Minibinder design against a Rhodobacterales NUDIX hydrolase

The target is a NUDIX hydrolase from Rhodobacterales.

Target sequence: MSYTYDFPRPSVTTDILVFSIRDGKLQVLLIERKFDPHKGAWAIPGGFVQMDEDLETGALRELQEETGLSGIPIRQLGAYGAPERDPRGRVITIAFIALVPSDDLIAQGGSDAQDARWFPLDALPPLAFDHAQILADGRARLASDVTPSIQERALVAFDFLPESFTLSQAQLVFETLRGEEMDKRNFRKWLSNSWEIEDTGEKSTGGRHRPAALFRLKR

Starting binder sequence: MVFRIRIELPDGRAVEADARMEDDKAVARLKLPDGRIADVTIQREKRMFVIQVKIDGKIVLLHPVEEDGGLPLTVKLYSGDKVTIERIQ

Here is the predicted structure of the unmutated complex.
């Protein structure tokens, strides 16, 4: 389909912050840029929106193409439109957040994630464009969402957990997202008062740890 | 791949150049009939051609198009110049 424009237009991209908890730390999935500007720098996965797709569709397509991840819910974080954010010209990006459970990462990220790597947020490489700001905003959003006084939005924490999980796994996720340690008894009381968590009757399996009861979020 | 770049001034005068893509990039420098210099870059990136036009060193266009069906592209700049990009090979 050919296009004719009576005016220059800003270009639109999507960028997707993919977070997971790995090795007890919040981490973000980044790709190494292969082209100027910022060739060789790390960047949030993303790309230009195509003419026949909505923003969310484009974000999911770019995520799959660059990382191999699919079937993951995303949420919009915001729009970033500073005139100089892209040295190539006028580019507006719509940023999204995707949350990936740690056990699904091994199954999903195999052969298709060759140029993507996980980085803990306390050891980030230099980032392209304004991606450091986008990442900081996304991190702040996750911390705000899991504050106990905002209980409805804290549901997002369960997106970092497998379908069945130990209470220690749940506590680690909430503590990591909050950026604060929580008392074990207070956490478990709060969790059970806030959510319907059921014992599956099964126990965790793993060579390094004593088996622990597995739970799931009801409904 | 070879692209044809045409820049037409408001008075109807025009210049063309052909640019061959090598290593995912095609570049052309065009001397416009009024003495201005246009630098055009077409960068292939993930099934897109990302087109940048500079006139006298100033970026006046950044426009991505899809490899399949995104060309020809015609854009009228704020200067009144008209830029046409097409794939000819």
């Amino acid at each position: 389909m050919s296009y004719t424009y009576d005016f220059p237009r800003p270009s639109v991209t999507t960028d997707i912050l993919v977070f997971s908890i790995r090795d007890g730390k919040l981490q973000v999935l980044l790709i190494e840029r292969k082209f100027d500007p910022h060739k060789g720098a790390w960047a949030i996965p993303g790309g230009f929106v195509q003419m026949d797709e909505d923003l969310e569709t484009g974000a999911l397509r770019e995520l799959q193409e660059e990382t191999g991840l699919s079937g993951i819910p995303i949420r919009q974080l915001g729009a970033y439109g500073a005139p100089e954010r892209d040295p190539r010209g006028r580019v507006i990006t719509i940023a999204f957040i995707a949350l990936v459970p740690s056990d699904d990462l091994i199954a999903q990220g195999g052969s298709d994630a060759q140029d993507a790597r996980w980085f803990p947020l306390d050891a980030l490489p230099p980032l392209a464009f304004d991606h450091a700001q986008i990442l900081a905003d996304g991190r702040a959003r996750l911390a705000s969402d899991v504050t106990p006084s905002i209980q409805e939005r804290a549901l997002v924490a369960f997106d970092f957990l497998p379908e069945s999980f130990t209470l220690s796994q749940a506590q680690l996720v909430f503590e990591t997202l909050r950026g604060e340690e929580m008392d074990k008894r207070n956490f478990r009381k709060w969790l059970s008062n806030s959510w319907e968590i059921e014992d599956t009757g099964e126990k965790s399996t793993g060579g390094r740890h004593r088996p622990a009861a597995l739970f799931r979020l009801k409904r | 791949m070879v692209f044809r770049i045409r820049i037409e001034l408001p008075d109807g005068r025009a210049v063309e150049a052909d640019a061959r893509m090598e290593d995912d990039k095609a570049v052309a420098r065009l001397k416009l009939p009024d003495g201005r210099i246009a630098d055009v870059t077409i960068q292939r990136e993930k099934r897109m051609f990302v087109i940048q036009v500079k006139i006298d060193g100033k970026i006046v266009l950044l426009h991505p198009v899809e490899e399949d069906g995104g060309l020809p592209l015609t854009v009228k700049l704020y200067s009144g110049d008209k830029v046409t990009i097409e794939r000819i090979q």

All structures and changes in binding described here are predictions rather than measurements.

Round 1 mutates the starting binder with L62F and P64A, and predicted binding is weaker. Originally, binder L62 lies against target R88 and G89 and makes a backbone hydrogen bond to S11, while binder P64 rests on target S11 and F48. The mutant cannot be placed reliably, so its contacts offer no explanation. The starting design remains the running best.

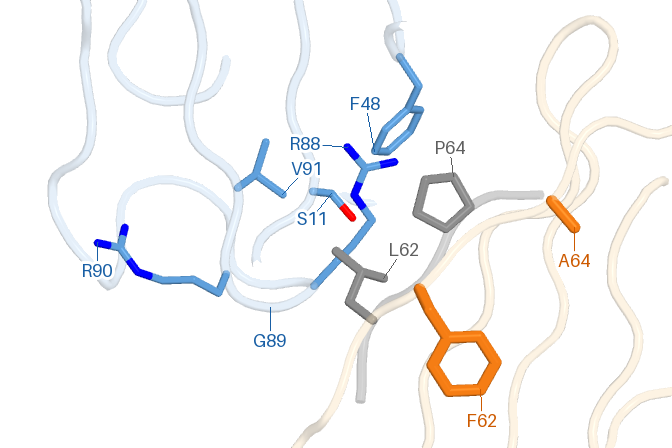
L62F and P64A near target S11, F48 and R88, with old side chains in gray, new ones in orange and target residues in blue. These views use one predicted model apiece and draw its polar contacts as dashes; the discussion ignores those that don't recur across predictions.

Round 2 pairs L62F with G69S, and the design is predicted to bind more tightly. Binder F62 loses the backbone hydrogen bond but packs against target S11, F48 and V91 as well as R88 and G89. Binder M48 also gains contact with target F48, and binder V75 with target P8. S69 gives up glycine's backbone hydrogen bond to target M1, so the likelier source of the gain is the aromatic ring covering a partly hydrophobic patch. This also casts suspicion on P64A in round 1. Both mutations are carried forward.

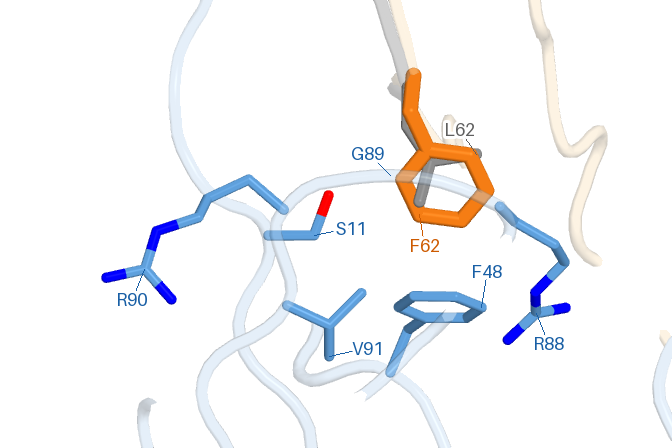
L62F among target S11, F48, R88, G89 and V91.

Round 3 combines I59V, L61F and F62R, which together are predicted to be very harmful. In the running best, binder I59 leans on target R88, L61 grazes target P8, and F62 covers its patch. No dependable binding mode emerges for the mutant. Putting a positive charge beside target R88 in place of the ring is a plausible cause, though it is not tested alone. The mutations are dropped.

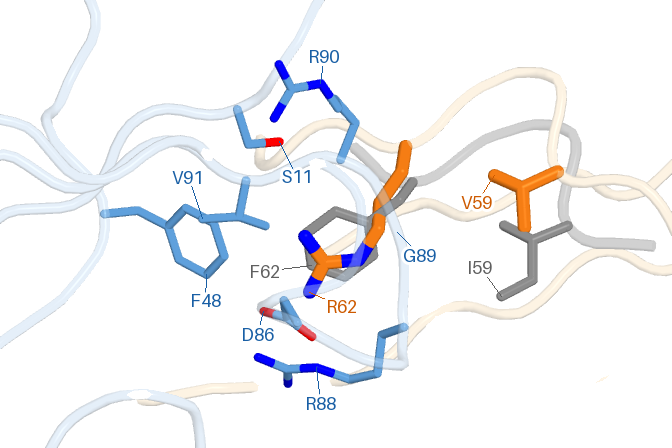
F62R and I59V with target F48, D86, R88 and V91.

Round 4 tries R44K and P64Q; the result is predicted to bind more weakly. Binder residue 44 only brushes target F35 either way. Q64 hydrogen-bonds to target S11 and still meets F48, and binder L61 gains contact with target P8. However, binder K46, M48 and I59 lose their packing against target E66, F48 and R88, respectively. The compact, rigid proline may seat the surrounding sheet better than glutamine does. Neither mutation is kept.

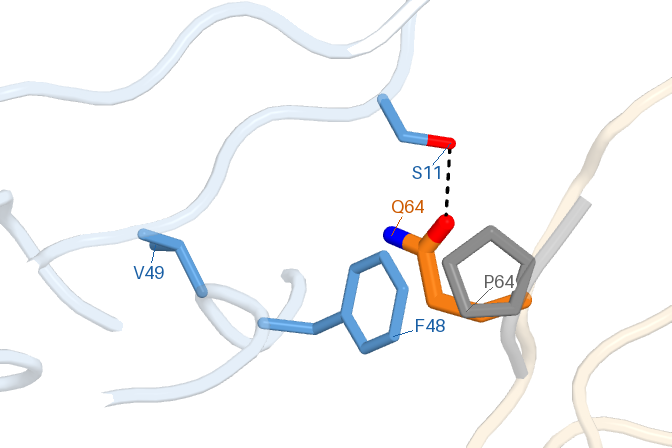
P64Q beside target S11, F48 and V49.

With Q52E and E66A in round 5, predicted binding is much weaker. Binder Q52 hydrogen-bonds to the backbone of target R88, whereas E52 hardly reaches that residue despite its opposite charge, perhaps because a carboxylate cannot donate a hydrogen bond as an amide can. Binder E66 lies against target Q50 and hydrogen-bonds to the M51 backbone. Alanine does neither, and removing a like charge near target D52 evidently does not compensate. The running best stands.

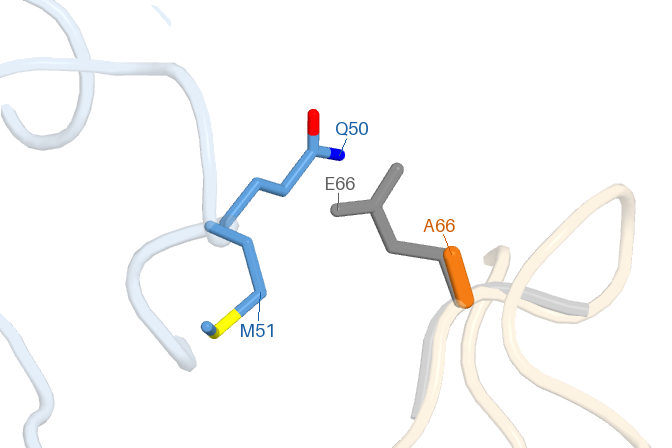
E66A next to target Q50 and M51.

Round 6 introduces I5V and V65A, a pair predicted to be helpful. Both shorten hydrophobic side chains on binder strands, and neither position has a lasting contact with the target before or after. The contacts do not explain the gain. Both mutations join the running best.

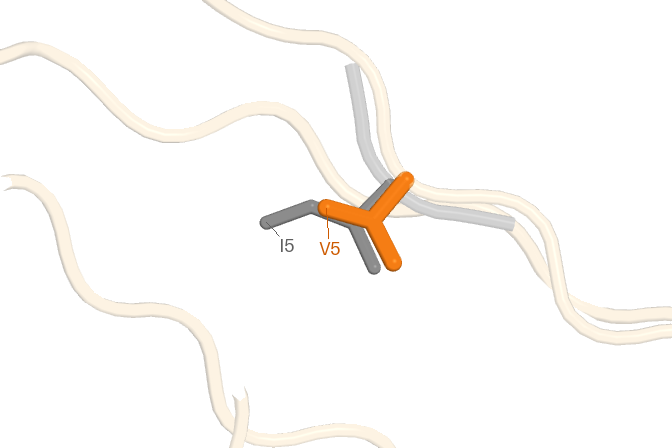
I5V, with no target residue near enough to draw.

Round 7 makes R47K and G70D, and these are predicted to be harmful. Binder R47 forms a salt bridge with target E65, despite sitting near target R61, and the shorter lysine holds no steady contact. Binder M48 also leaves target F48. D70 now rests on target Y3, and binder S69 gains a backbone hydrogen bond to target M1, but these seem too little to offset the losses. The pair is discarded.

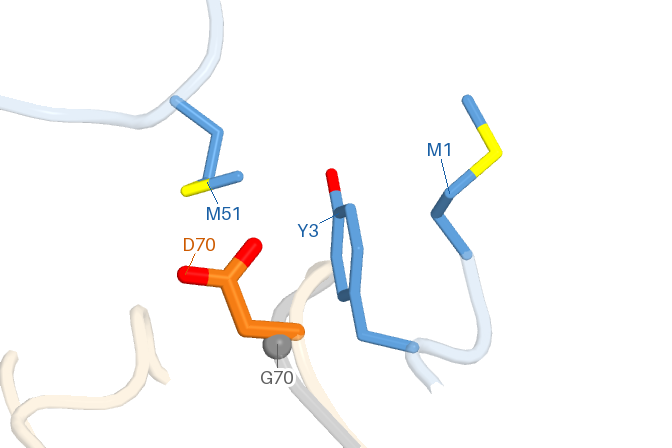
G70D with target M1, Y3 and M51.

In round 8, L61M and E86S are predicted to be harmless, leaving binding about the same. Neither binder position engages the target steadily in either form, and new contact between binder V50 and target F48 brings no evident benefit. The running best is unchanged.

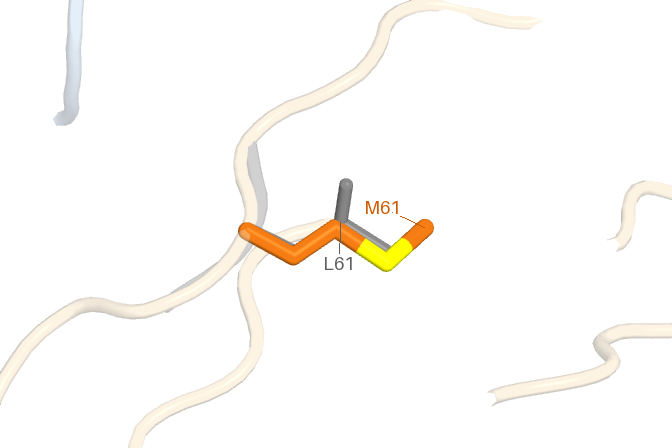
L61M, with no target residue within drawing range.

Round 9 brings Q43A and T74E, and predicted binding weakens. A43 loses a faint contact with target F35. Binder E74 keeps threonine's backbone hydrogen bonds to target Y3 and Y5 and its packing on T4, so the contacts say little about the decline. One possibility is that β-branched threonine better stabilizes the strand that pairs with the target. Neither mutation is retained.

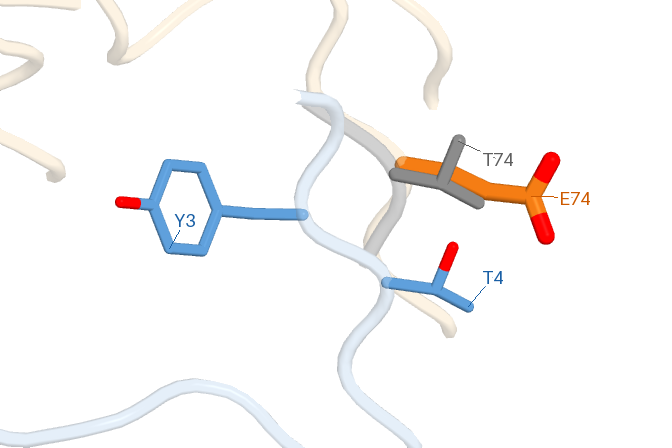
T74E alongside target Y3 and T4.

The round 10 design carries G70A and L73F and is predicted to bind more weakly. Binder L73 touches both target Y3 and Y5, but F73 keeps only Y3, and neighboring binder T74 loses its packing on target T4. A70 gains contact with target Y3. The ring may be too bulky to sit against both tyrosines, although the alanine could share the blame. Both are dropped.

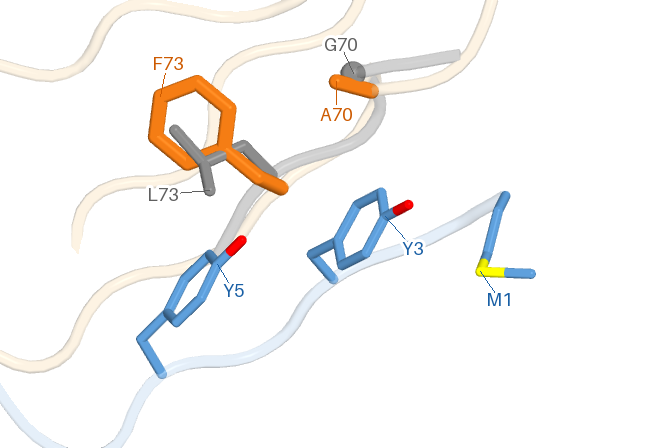
L73F and G70A near target M1, Y3 and Y5.

Round 11 applies M1P, R44K and S69G, and predicted binding is stronger. The contacts do not reveal why: binder residue 1 stays off the interface, residue 44 still skims target F35, and residue 69 still skims target M1 and Y3. All three mutations are carried forward. The result suggests that serine was not the useful part of round 2, and that P64Q was the costly part of round 4.

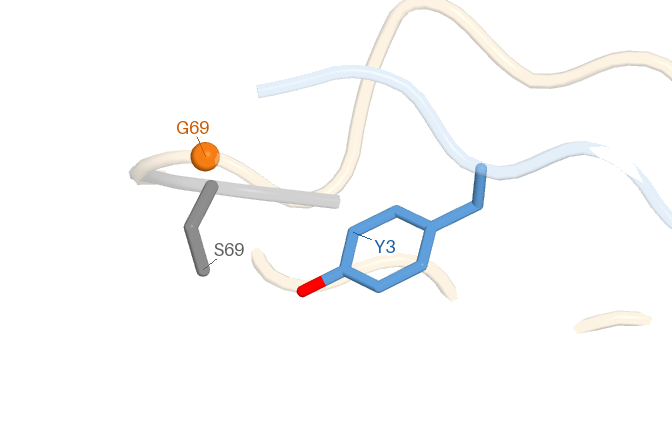
S69G beside target Y3.

Round 12 tests E66H and P72K, which are predicted to weaken binding greatly. Binder H66 hydrogen-bonds to target Q50 in place of the M51 backbone. K72 preserves proline's contacts with target S2 and Y3, both K72 and binder G70 add backbone hydrogen bonds to target M1, and binder V75 reaches target F7. Meanwhile, binder R47 loses its salt bridge to target E65, and binder M48 comes off target F48. The binder may be shifting toward the target's N-terminus at the expense of more valuable contacts. The running best stays.

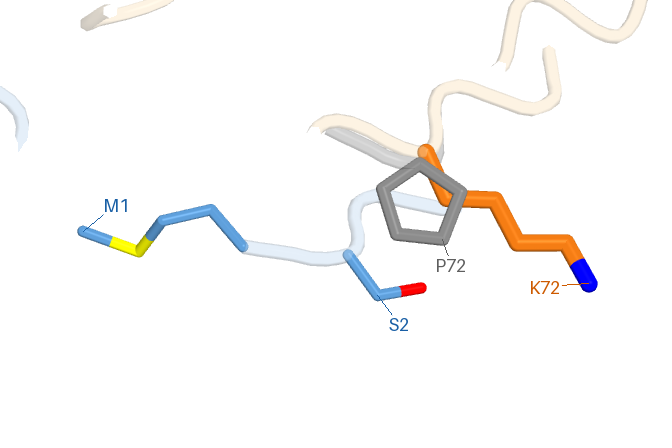
P72K with target M1 and S2.

Round 13 combines R47T, F62L and E66Q, and the set is predicted to be harmful. Binder Q66 keeps glutamate's contacts, which points toward the other mutations. T47 cannot form the salt bridge to target E65. L62 recovers its backbone hydrogen bond to target S11 but no longer reaches F48 or V91, and binder V50 meeting target F48 does not appear to make up for it. The set is rejected.

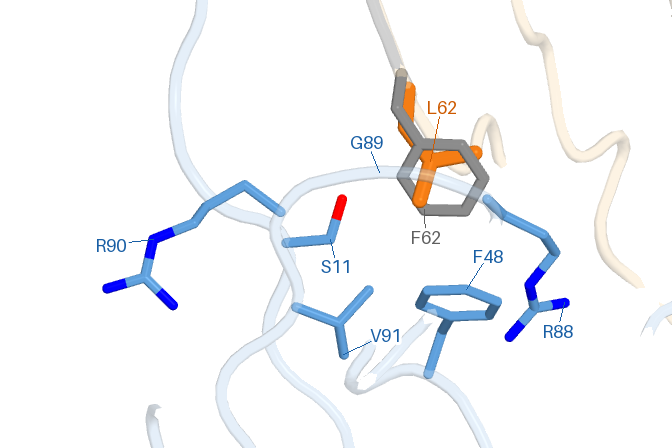
F62L among target S11, F48, R88, G89 and V91.

After F62T and G70A in round 14, the design is predicted to bind far more weakly. Binder T62 hydrogen-bonds to target S11 and the R88 backbone but packs only against R88, and binder V50 replaces M48 against target F48. A70 again meets target Y3, while binder G69 bonds to the target M1 backbone. The added hydrogen bonds seem a poor exchange for the ring's broad coverage, though G70A may contribute. Neither is kept.

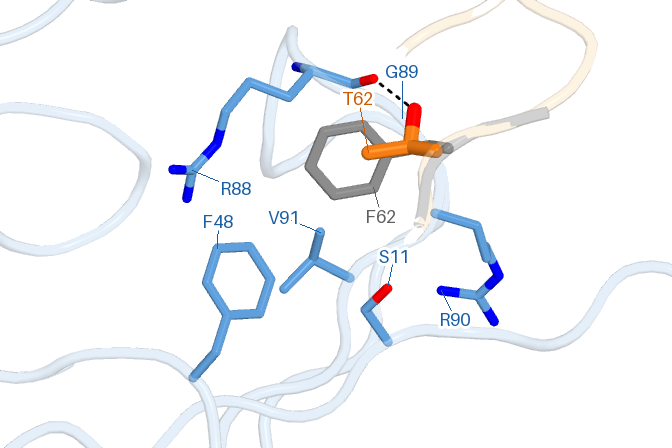
F62T with target S11, F48, R88 and V91.

Round 15 makes G69Y and P72L, and predicted binding falls sharply. Binder Y69 loses even glycine's light touch on target M1 and Y3. L72 keeps the backbone hydrogen bond to target Y3 but stops packing against S2, and binder V50 again takes over from M48 at target F48. Glycine's flexibility and proline's fixed bend may shape this loop to fit the target's N-terminus. The mutations are discarded.

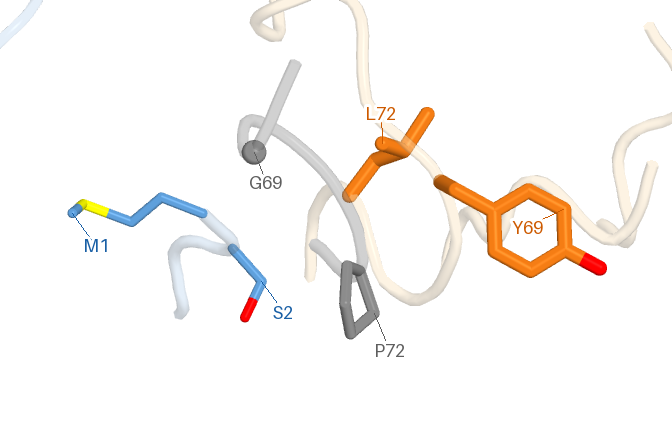
P72L and G69Y near target M1 and S2.

The overall best is the round 11 design, which carries M1P, I5V, R44K, L62F and V65A. It is predicted to bind much more tightly than the starting binder, with a confidently modelled interface.

Final binder sequence: PVFRVRIELPDGRAVEADARMEDDKAVARLKLPDGRIADVTIQKEKRMFVIQVKIDGKIVLFHPAEEDGGLPLTVKLYSGDKVTIERIQ

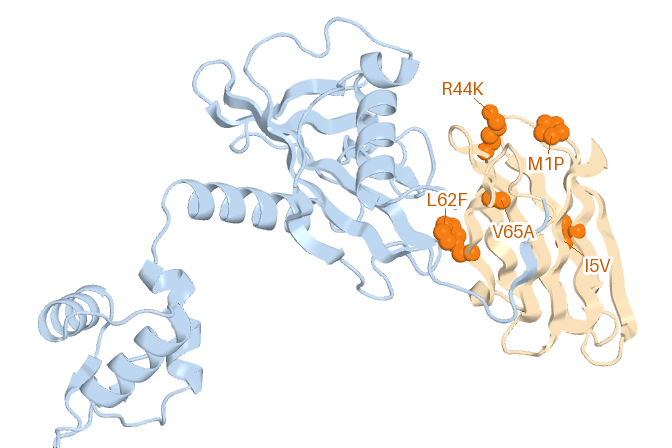
The final complex, with the target in pale blue, the binder in pale orange and side chains that differ from the start as orange spheres.

The predictions favor a binder that pairs its backbone with target Y3 and Y5 through residues 72, 74 and 76, supported by P72, L73, T74 and V75, with glycines in the preceding loop. They also favor phenylalanine at binder position 62, spanning target S11, F48, R88, G89 and V91, with proline nearby at 64. Around this center, the preferred design keeps salt bridges from binder E45 to target R88, binder K46 to target E62 and E66, and binder R47 to target E65, plus hydrogen bonds from binder Q52 and E66 to the target backbone.

Because mutations come in groups, individual preferences remain inferences. On that basis, the predictions argue against smaller or polar residues at binder position 62, replacing either interface proline, adding bulk at 69 or 73, and shortening R47. Extra hydrogen bonds are not favored when they cost hydrophobic packing or a salt bridge.